Redesigning a nanobody against a DUF1149 family protein from Enterococcus faecium

Some protein surfaces ask a binder to do two things at once. This site, on a DUF1149 family protein from Enterococcus faecium, is rich in phenylalanine, leucine and isoleucine, which reward greasy contact. Threaded among them are serines, an asparagine, charged side chains and the exposed backbone of a strand, all of which prefer polar partners. A binder has to cover the grease without leaving those polar groups unanswered. The binder here is a nanobody, changed by one or two replacements at a time, with each candidate built on the best design so far, the template. Nothing was measured in a lab: the structures are computed models, and each effect was judged by a structure prediction model's interface score.

Target sequence: MKVIREKIQVEEFSYFKISYSDGEETILSLTLKKNHEDFYELYLHVYLILENCQFVGTMSQRFSLQAENPTEERQLIYQEISFSLINELLKSFFKLIKCLVYEITEITFDEPGIKLSFIFE

Starting nanobody: QVQLQESGGGLVQPGGSLRLSCAASGSLSSLSAVGWYRQVPGKERELVATILPGGILYFADSARGRFTISRGNAKNTVYLQMNNLKPEDTAVYYCWSYDQGRGGLETWGQGTQVTVSS

Co-folded model of the target and the binder:
């Protein structure tokens, strides 16, 4: 079974300076949407709380499944998305978030940007 | 080995709320996902919400915005808060865990009935 991935789309990614964190926690959430046949969209919703700023956004990644033999073609209708695939797609989102956060905070605060670290790297 | 037990199901009117609880007996590894599926009779079980490793939340499109999922302080209990319930939310709700560190071992609870009816 072959996975065809497209580039990540940034639907929205907003930056806000804040003077304090009001006990709010960072929330990252995923939504998987199936559009027609084997076409899927994975949405990452970002609410990232840092010491002096926050980021709010949505990113998406389109992918499809392609059978490599006739047996797989017959099974495509019932193919469920494995957590292994979700984890790989999630790593791509993390790479992009780390880049965006580093660059935006470097420009905004005129000092080395904030380097994020995610548990699953 | 983990055992899962649900509670909190019941009968509720459209627009109402319910909170489901799932108690885990045993340790969930840091590589475990834990969450909720639901099943309408005659249909396959479908994902509702999951807490992935690292605390990342995963929602079915139909649940996003209406449902929230959380862990208790001791991390042995998982809650599903369901708001603005609709008749199509009527199903048996199953607590579920997936241990990627143990080759993808799945564990299911016995299920709790949620009925949304006027």
């Amino acid at each position: 079974m072959k996975v065809i991935r497209e580039k990540i789309q940034v639907e929205e990614f907003s930056y806000f300076k804040i003077s304090y964190s009001d006990g709010e926690e960072t929330i990252l959430s995923l939504t998987l949407k199936k559009n027609h046949e084997d076409f899927y969209e994975l949405y990452l919703h970002v609410y990232l709380i840092l010491e002096n700023c926050q980021f709010v956004g949505t990113m998406s990644q389109r992918f499809s499944l392609q059978a490599e033999n006739p047996t797989e073609e017959r099974q495509l209708i019932y193919q469920e998305i494995s957590f292994s695939l979700i984890n790989e797609l999630l790593k791509s989102f993390f790479k992009l978030i780390k880049c965006l956060v580093y660059e935006i905070t470097e420009i905004t605060f005129d000092e080395p940007g904030i380097k994020l670290s995610f548990i699953f790297e | 080995q983990v055992q899962l037990q649900e509670s909190g199901g019941g009968l509720v009117q459209p627009g109402g709320s319910l909170r489901l609880s799932c108690a885990a007996s045993g340790s969930l590894s840091s590589l475990s996902a834990v969450g909720w599926y639901r099943q309408v009779p005659g249909k396959e079980r479908e994902l509702v919400a999951t807490i992935l490793p690292g605390g990342i939340l995963y929602f079915a499109d139909s649940a996003r915005g209406r449902f929230t999922i959380s862990r208790g302080n001791a991390k042995n209990t998982v809650y599903l808060q369901m708001n603005n319930l609709k008749p199509e939310d009527t199903a048996v709700y199953y607590c579920w865990s997936y241990d990627q560190g143990r080759g993808g071992l799945e564990t299911w609870g016995q299920g709790t009935q949620v009925t949304v009816s006027s």

Residues are numbered sequentially along each chain, not by an antibody scheme. On the target, F83, S84, I86, N87, L90 and F94 lie in helices, L28 to K34 in a strand, and E80 and F120 in loops. In the starting model, the binder's CDR2 runs along the target strand, with I56 against L28, L30, F94 and F120, while A33, L52, W96 and Y98 crowd around F83.

The first candidate carried Y98D in CDR3, and its modelled interface improved. Y98 had rested against the target's F83; D98 made no steady contact with the target, and the binder's I56 also let go of F120. The contacts don't explain the gain. D98 joined the template.

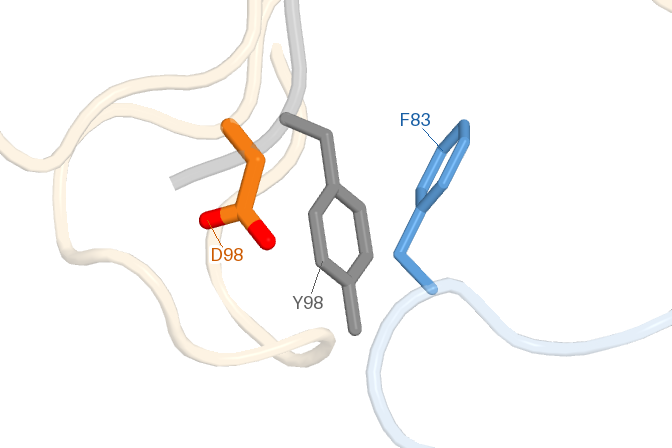
Y98D in close-up, with the old side chain in gray, the new one in orange and the target's F83 in blue. These views use one predicted model apiece and draw its polar contacts as dashes; a bond that most other predictions lack is treated as absent in the text.

Next came F59Q, near the end of CDR2, and predicted binding was weaker. F59 had covered the target's S29 with its ring while its backbone hydrogen-bonded to L30. Q59 kept the backbone bond but lost the S29 contact, perhaps because it has no aromatic ring to lay there. The template kept F59.

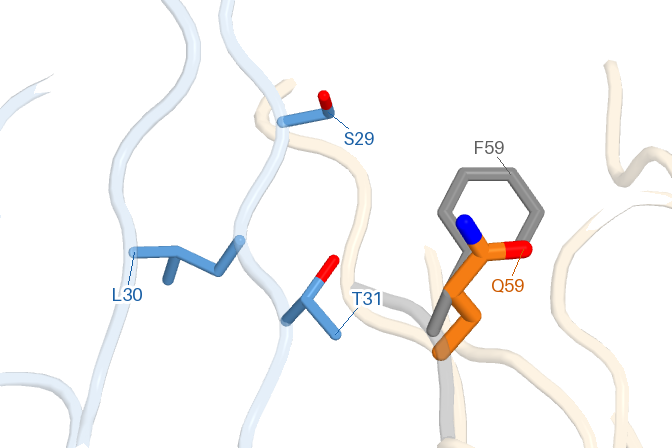
F59Q in close-up, with the target's S29, L30 and T31.

A double replacement followed, P53S in CDR2 with W96N in CDR3, and the modelled interface deteriorated badly. In the template, P53 touched the target's F120 and W96 touched F83. With both changed, the model no longer placed the binder with confidence. Small polar side chains offer these phenylalanines less greasy surface, but the pair can't show which change mattered. Neither was kept.

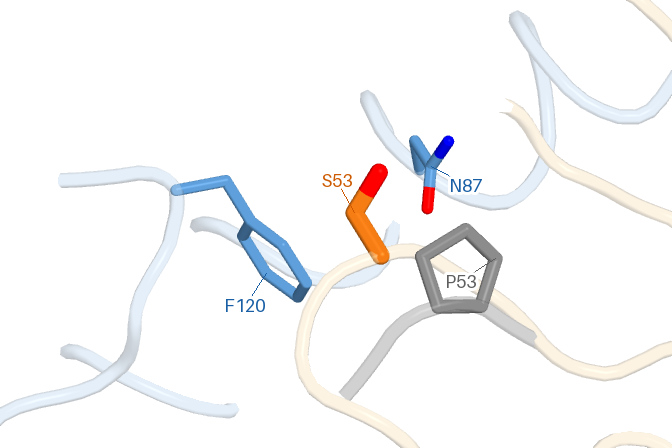
P53S in close-up, with the target's N87 and F120.

F59M returned to position 59, and predicted binding was much weaker. The template's F59 still had its S29 contact and its backbone bond to L30, whereas the model found no reliable placement for the M59 version. Methionine is greasy but not aromatic, so grease alone may not be enough here. F59 stayed.

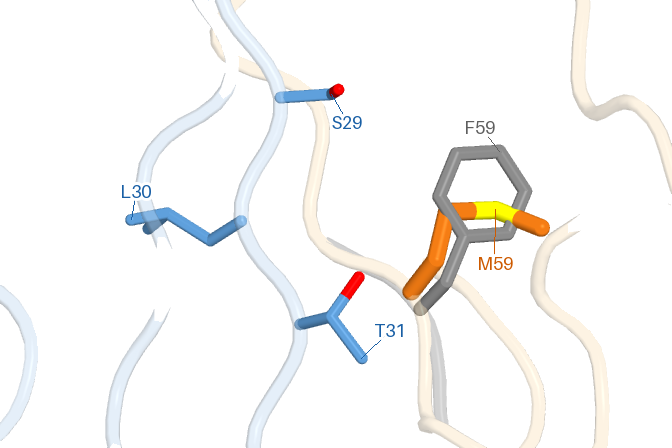
F59M, with the variant laid onto the earlier design's pose, near the target's S29, L30 and T31.

The next candidate paired Q100L with L105T, both in CDR3, and the modelled interface was essentially unchanged. Q100 had no steady contact in the template; L100 reached the target's F83, as did the binder's L47. Position 105 touched nothing steadily before or after. The extra greasy contact brought no clear predicted benefit in this pairing, and the template stood.

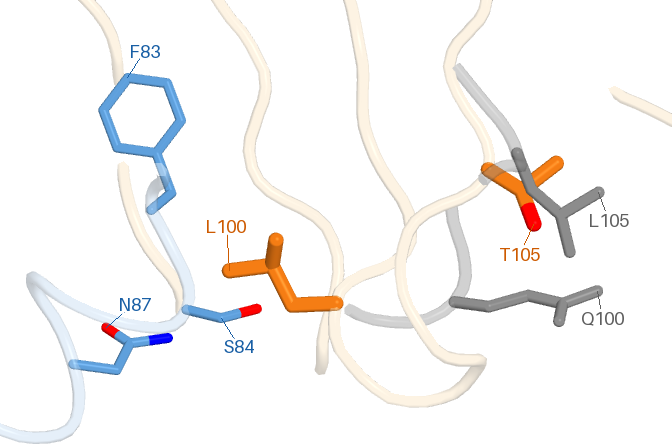
Q100L and L105T, with the old binder laid onto the new pose, near the target's F83, S84 and N87.

Q100L then appeared with W96N, and this time the modelled interface improved. W96 gave up its contact with the target's F83 and N96 made no steady one, while L100 and the binder's A33 both met F83. Perhaps smaller side chains can cover this ring in place of the bulky tryptophan, though the two effects can't be separated. Both replacements entered the template.

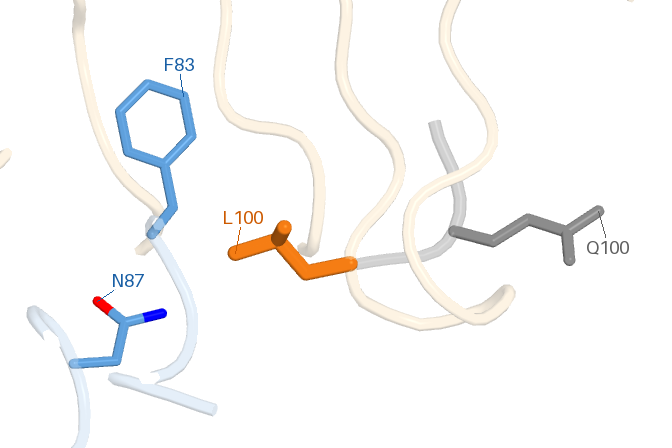
Q100L, with the old binder laid onto the new pose, near the target's F83 and N87.

T50W and G55M, both in CDR2, came next, and predicted binding was far weaker. T50 had touched the target's F83, and G55 had only a slight contact with L28. The model lost confidence in the pose once both were replaced. Each new side chain is much larger than the old one, so crowding is a plausible cause, but either could be to blame. The template was unchanged.

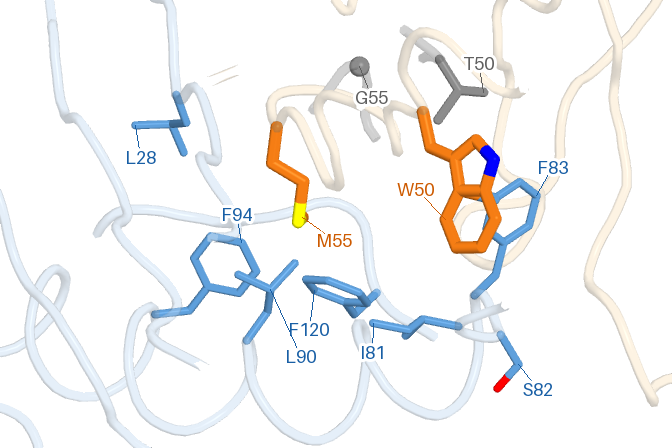
T50W and G55M in close-up, with the target's L28, I81, S82, F83, L90, F94 and F120.

With I56S and L57N, again in CDR2, the modelled interface deteriorated sharply. I56 had been buried among the target's L28, L30, L90 and F94, while L57 hydrogen-bonded to L28 and L30 through its backbone and rested its side chain on S29. No dependable pose remained. Polar serine suits I56's greasy surroundings poorly, which may account for some of the loss, but the pair leaves the shares unknown. Both original residues stayed.

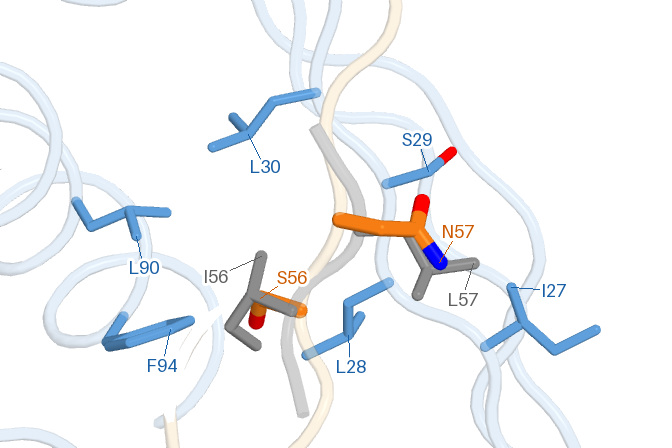
I56S and L57N, with the variant laid onto the earlier design's pose, near the target's I27, L28, S29, L30, L90 and F94.

P53S was now tried by itself, and predicted binding was again much weaker. In this template P53 made only a marginal contact with the target's N87, yet the serine version had no trustworthy pose. So slight a contact doesn't explain so large a loss, but the result shows that P53S is harmful in the model even without a partner. P53 was kept.

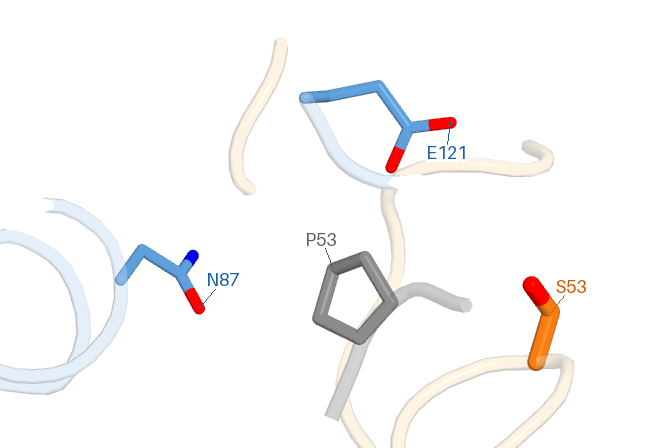
P53S, with the variant laid onto the earlier design's pose, near the target's N87 and E121.

L52I and Y58F, another CDR2 pair, gave a weaker predicted interface. I52 still met the target's F83, and F58 still met L30, L32, F83 and I86, just as Y58 had. The one recorded loss was elsewhere, between the binder's D61 and the target's K33. These nearly identical contacts don't settle the cause, and the template kept L52 and Y58.

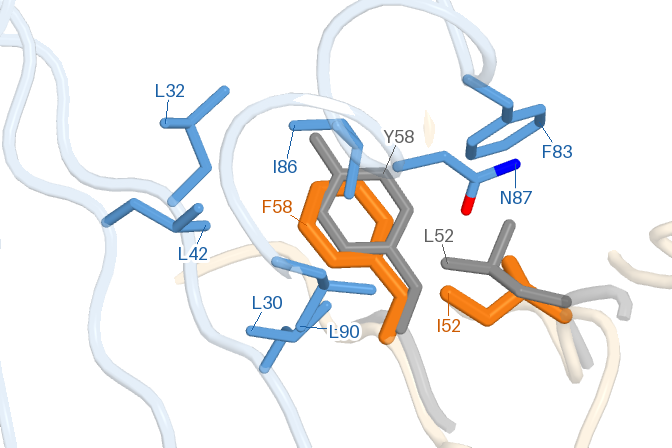
L52I and Y58F in close-up, with the target's L30, L32, L42, F83, I86, N87 and L90.

Y58V put a much smaller side chain at position 58, and the modelled interface improved greatly. V58 kept the target's L30 and I86 but gave up L32 and F83. The whole pose shifted: the binder's Y37 now touched E80 and F83 and hydrogen-bonded to the backbone of I81, while L52 lost F83, I56 lost L30, and L57 lost its backbone bond to L28. Valine's smaller size may have allowed the shift. V58 was carried forward.

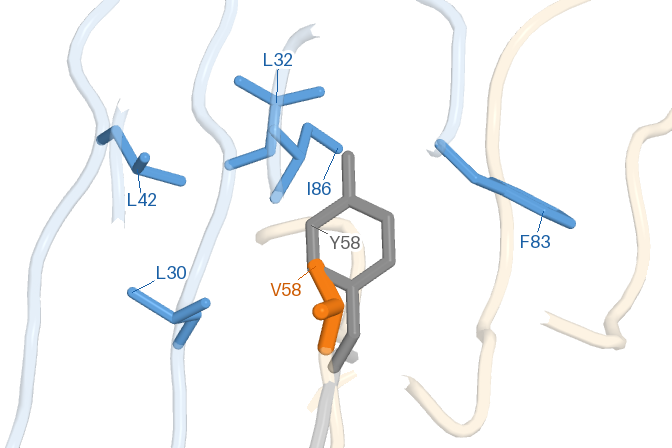
Y58V in close-up, with the target's L30, L32, L42, F83 and I86.

D98Y put the original tyrosine back, and predicted binding became far weaker. In the shifted pose D98 had come to touch the target's F83 and to hydrogen-bond with both the backbone and the side chain of S84. Y98 touched F83 and S84 but made neither bond. Losing those polar interactions is a likely reason. D98 remained.

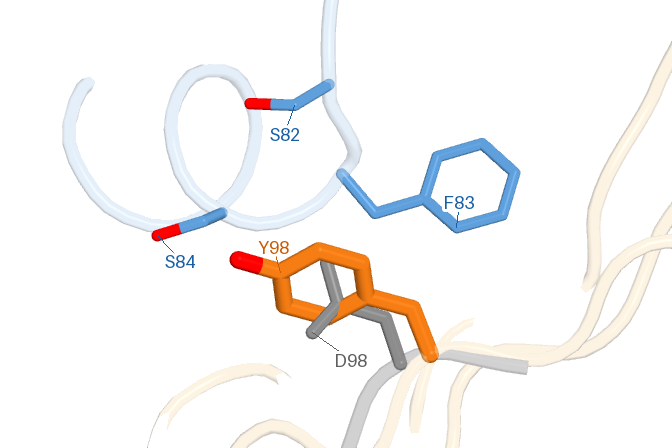
D98Y in close-up, with the target's S82, F83 and S84.

L57Y and D98I were combined next, and the modelled interface deteriorated badly. L57 had been hydrogen-bonding to the target's L30 through its backbone, and D98 to S84 through its side chain. The model couldn't settle on a pose for the new pair. An isoleucine side chain cannot hydrogen-bond to S84, which may have contributed, but L57Y was never tested alone. Neither was kept.

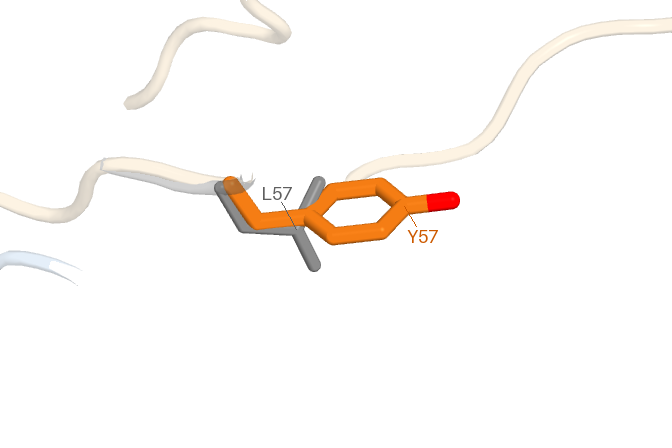
L57Y, with the variant laid onto the earlier design's pose and no target residue close enough to be drawn.

L57E in CDR2 and L100M in CDR3 followed, and predicted binding was stronger. E57 preserved the backbone bond to the target's L30. M100 kept the S84 and N87 contacts of L100 and added F83, perhaps helped by methionine's longer side chain. The binder's L52 also gained N87, and I56 gained S29 and L30. Credit can't be divided between the two, and both joined the template.

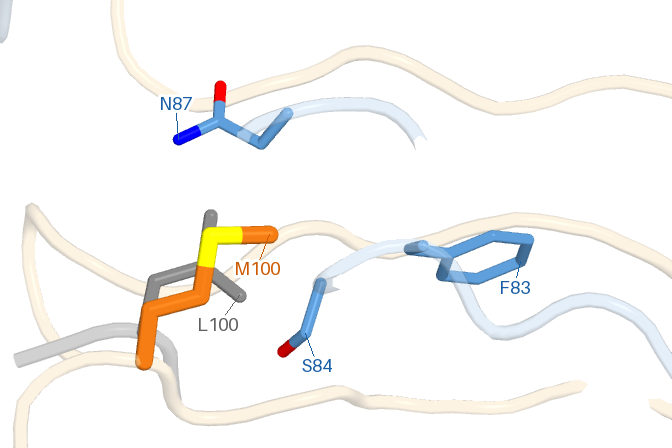
L100M in close-up, with the target's F83, S84 and N87.

L52F in CDR2 and E106D in CDR3 made the modelled interface worse. F52 kept L52's contact with the target's N87 and added F83 and I86, and D106 no longer sat near the like-charged E80. But I56 lost S29 and L90, and D98 lost its bond to the backbone of S84. The larger phenylalanine may have disturbed its neighbors, though the pairing leaves that open. The template was unchanged.

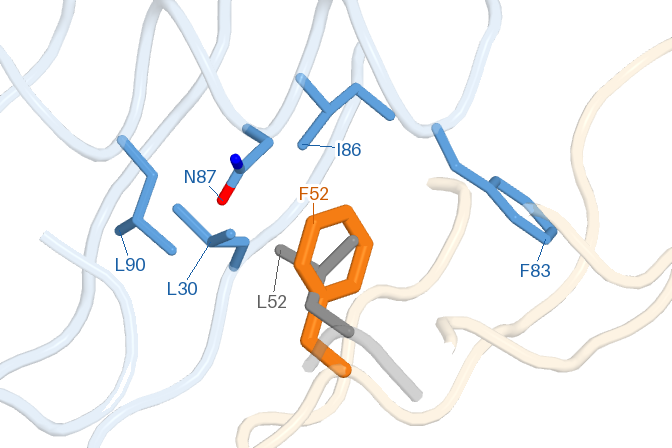
L52F in close-up, with the target's L30, F83, I86, N87 and L90.

D98Y was tested once more, on the updated template, and predicted binding was weaker, though the drop was smaller than before. D98 had been hydrogen-bonding to the backbone of the target's F83 and S84 and to the S84 side chain. Y98 still touched both residues but made none of those bonds, and L52 lost N87 while I56 lost S29 and L90. Again the missing polar interactions are a likely reason. D98 stayed.

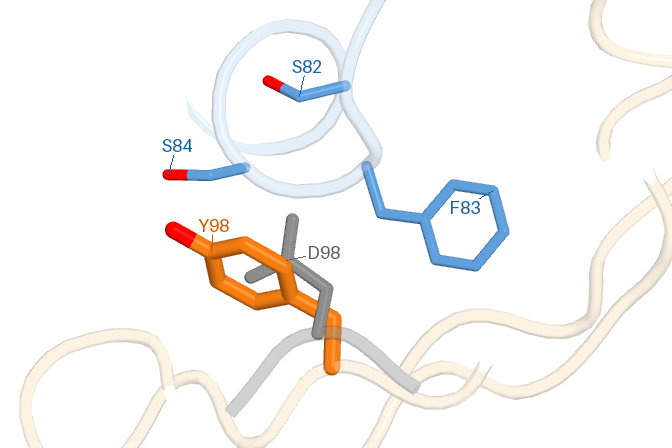
D98Y in close-up, with the target's S82, F83 and S84.

The best design overall is therefore the template that came out of L57E and L100M. It differs from the start by L57E, Y58V, W96N, Y98D and Q100M, and its modelled interface is far better than the starting one.

Best design: QVQLQESGGGLVQPGGSLRLSCAASGSLSSLSAVGWYRQVPGKERELVATILPGGIEVFADSARGRFTISRGNAKNTVYLQMNNLKPEDTAVYYCNSDDMGRGGLETWGQGTQVTVSS

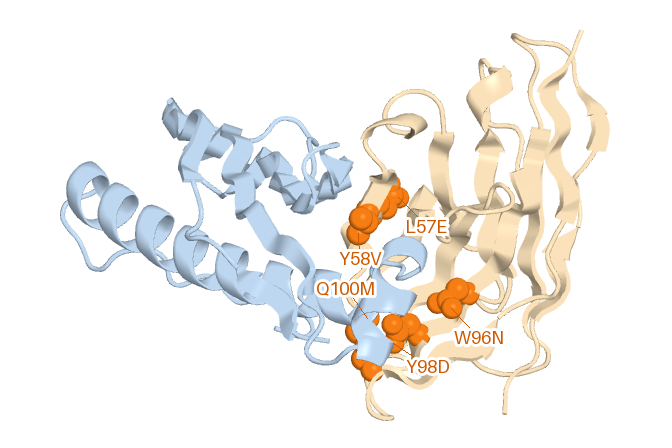
The whole final complex, with the target in pale blue, the binder in pale orange and the side chains that differ from the start as orange spheres.

What does this target want from a binder? The predictions favor a greasy residue at 56, where isoleucine sits among L28, L30, L90 and F94, although its replacement was only tested alongside another. They favor proline at 53 and phenylalanine at 59; glutamine and methionine both did worse at 59. At 58 they favor compact valine over tyrosine. At 98 they favor aspartate, which beat tyrosine on every template where the two were compared and, in the later models, bonds to S84. At 100, leucine and then methionine arrived in improving pairs, which suggests a flexible greasy side chain near F83 and N87.

The strand wants backbone pairing, supplied by 57 and 59, and position 57 accepted glutamate while keeping its bond to L30. Around the rim, the final model matches charge with charge, E44 with K34, and has R64 hydrogen-bonding to S29 and T31. The predictions advise against serine at 53 and tyrosine at 98. More tentatively, because the changes came in pairs, they also advise against bulk at 50 and 55, polar side chains at 56, and swapping L52 for isoleucine or phenylalanine.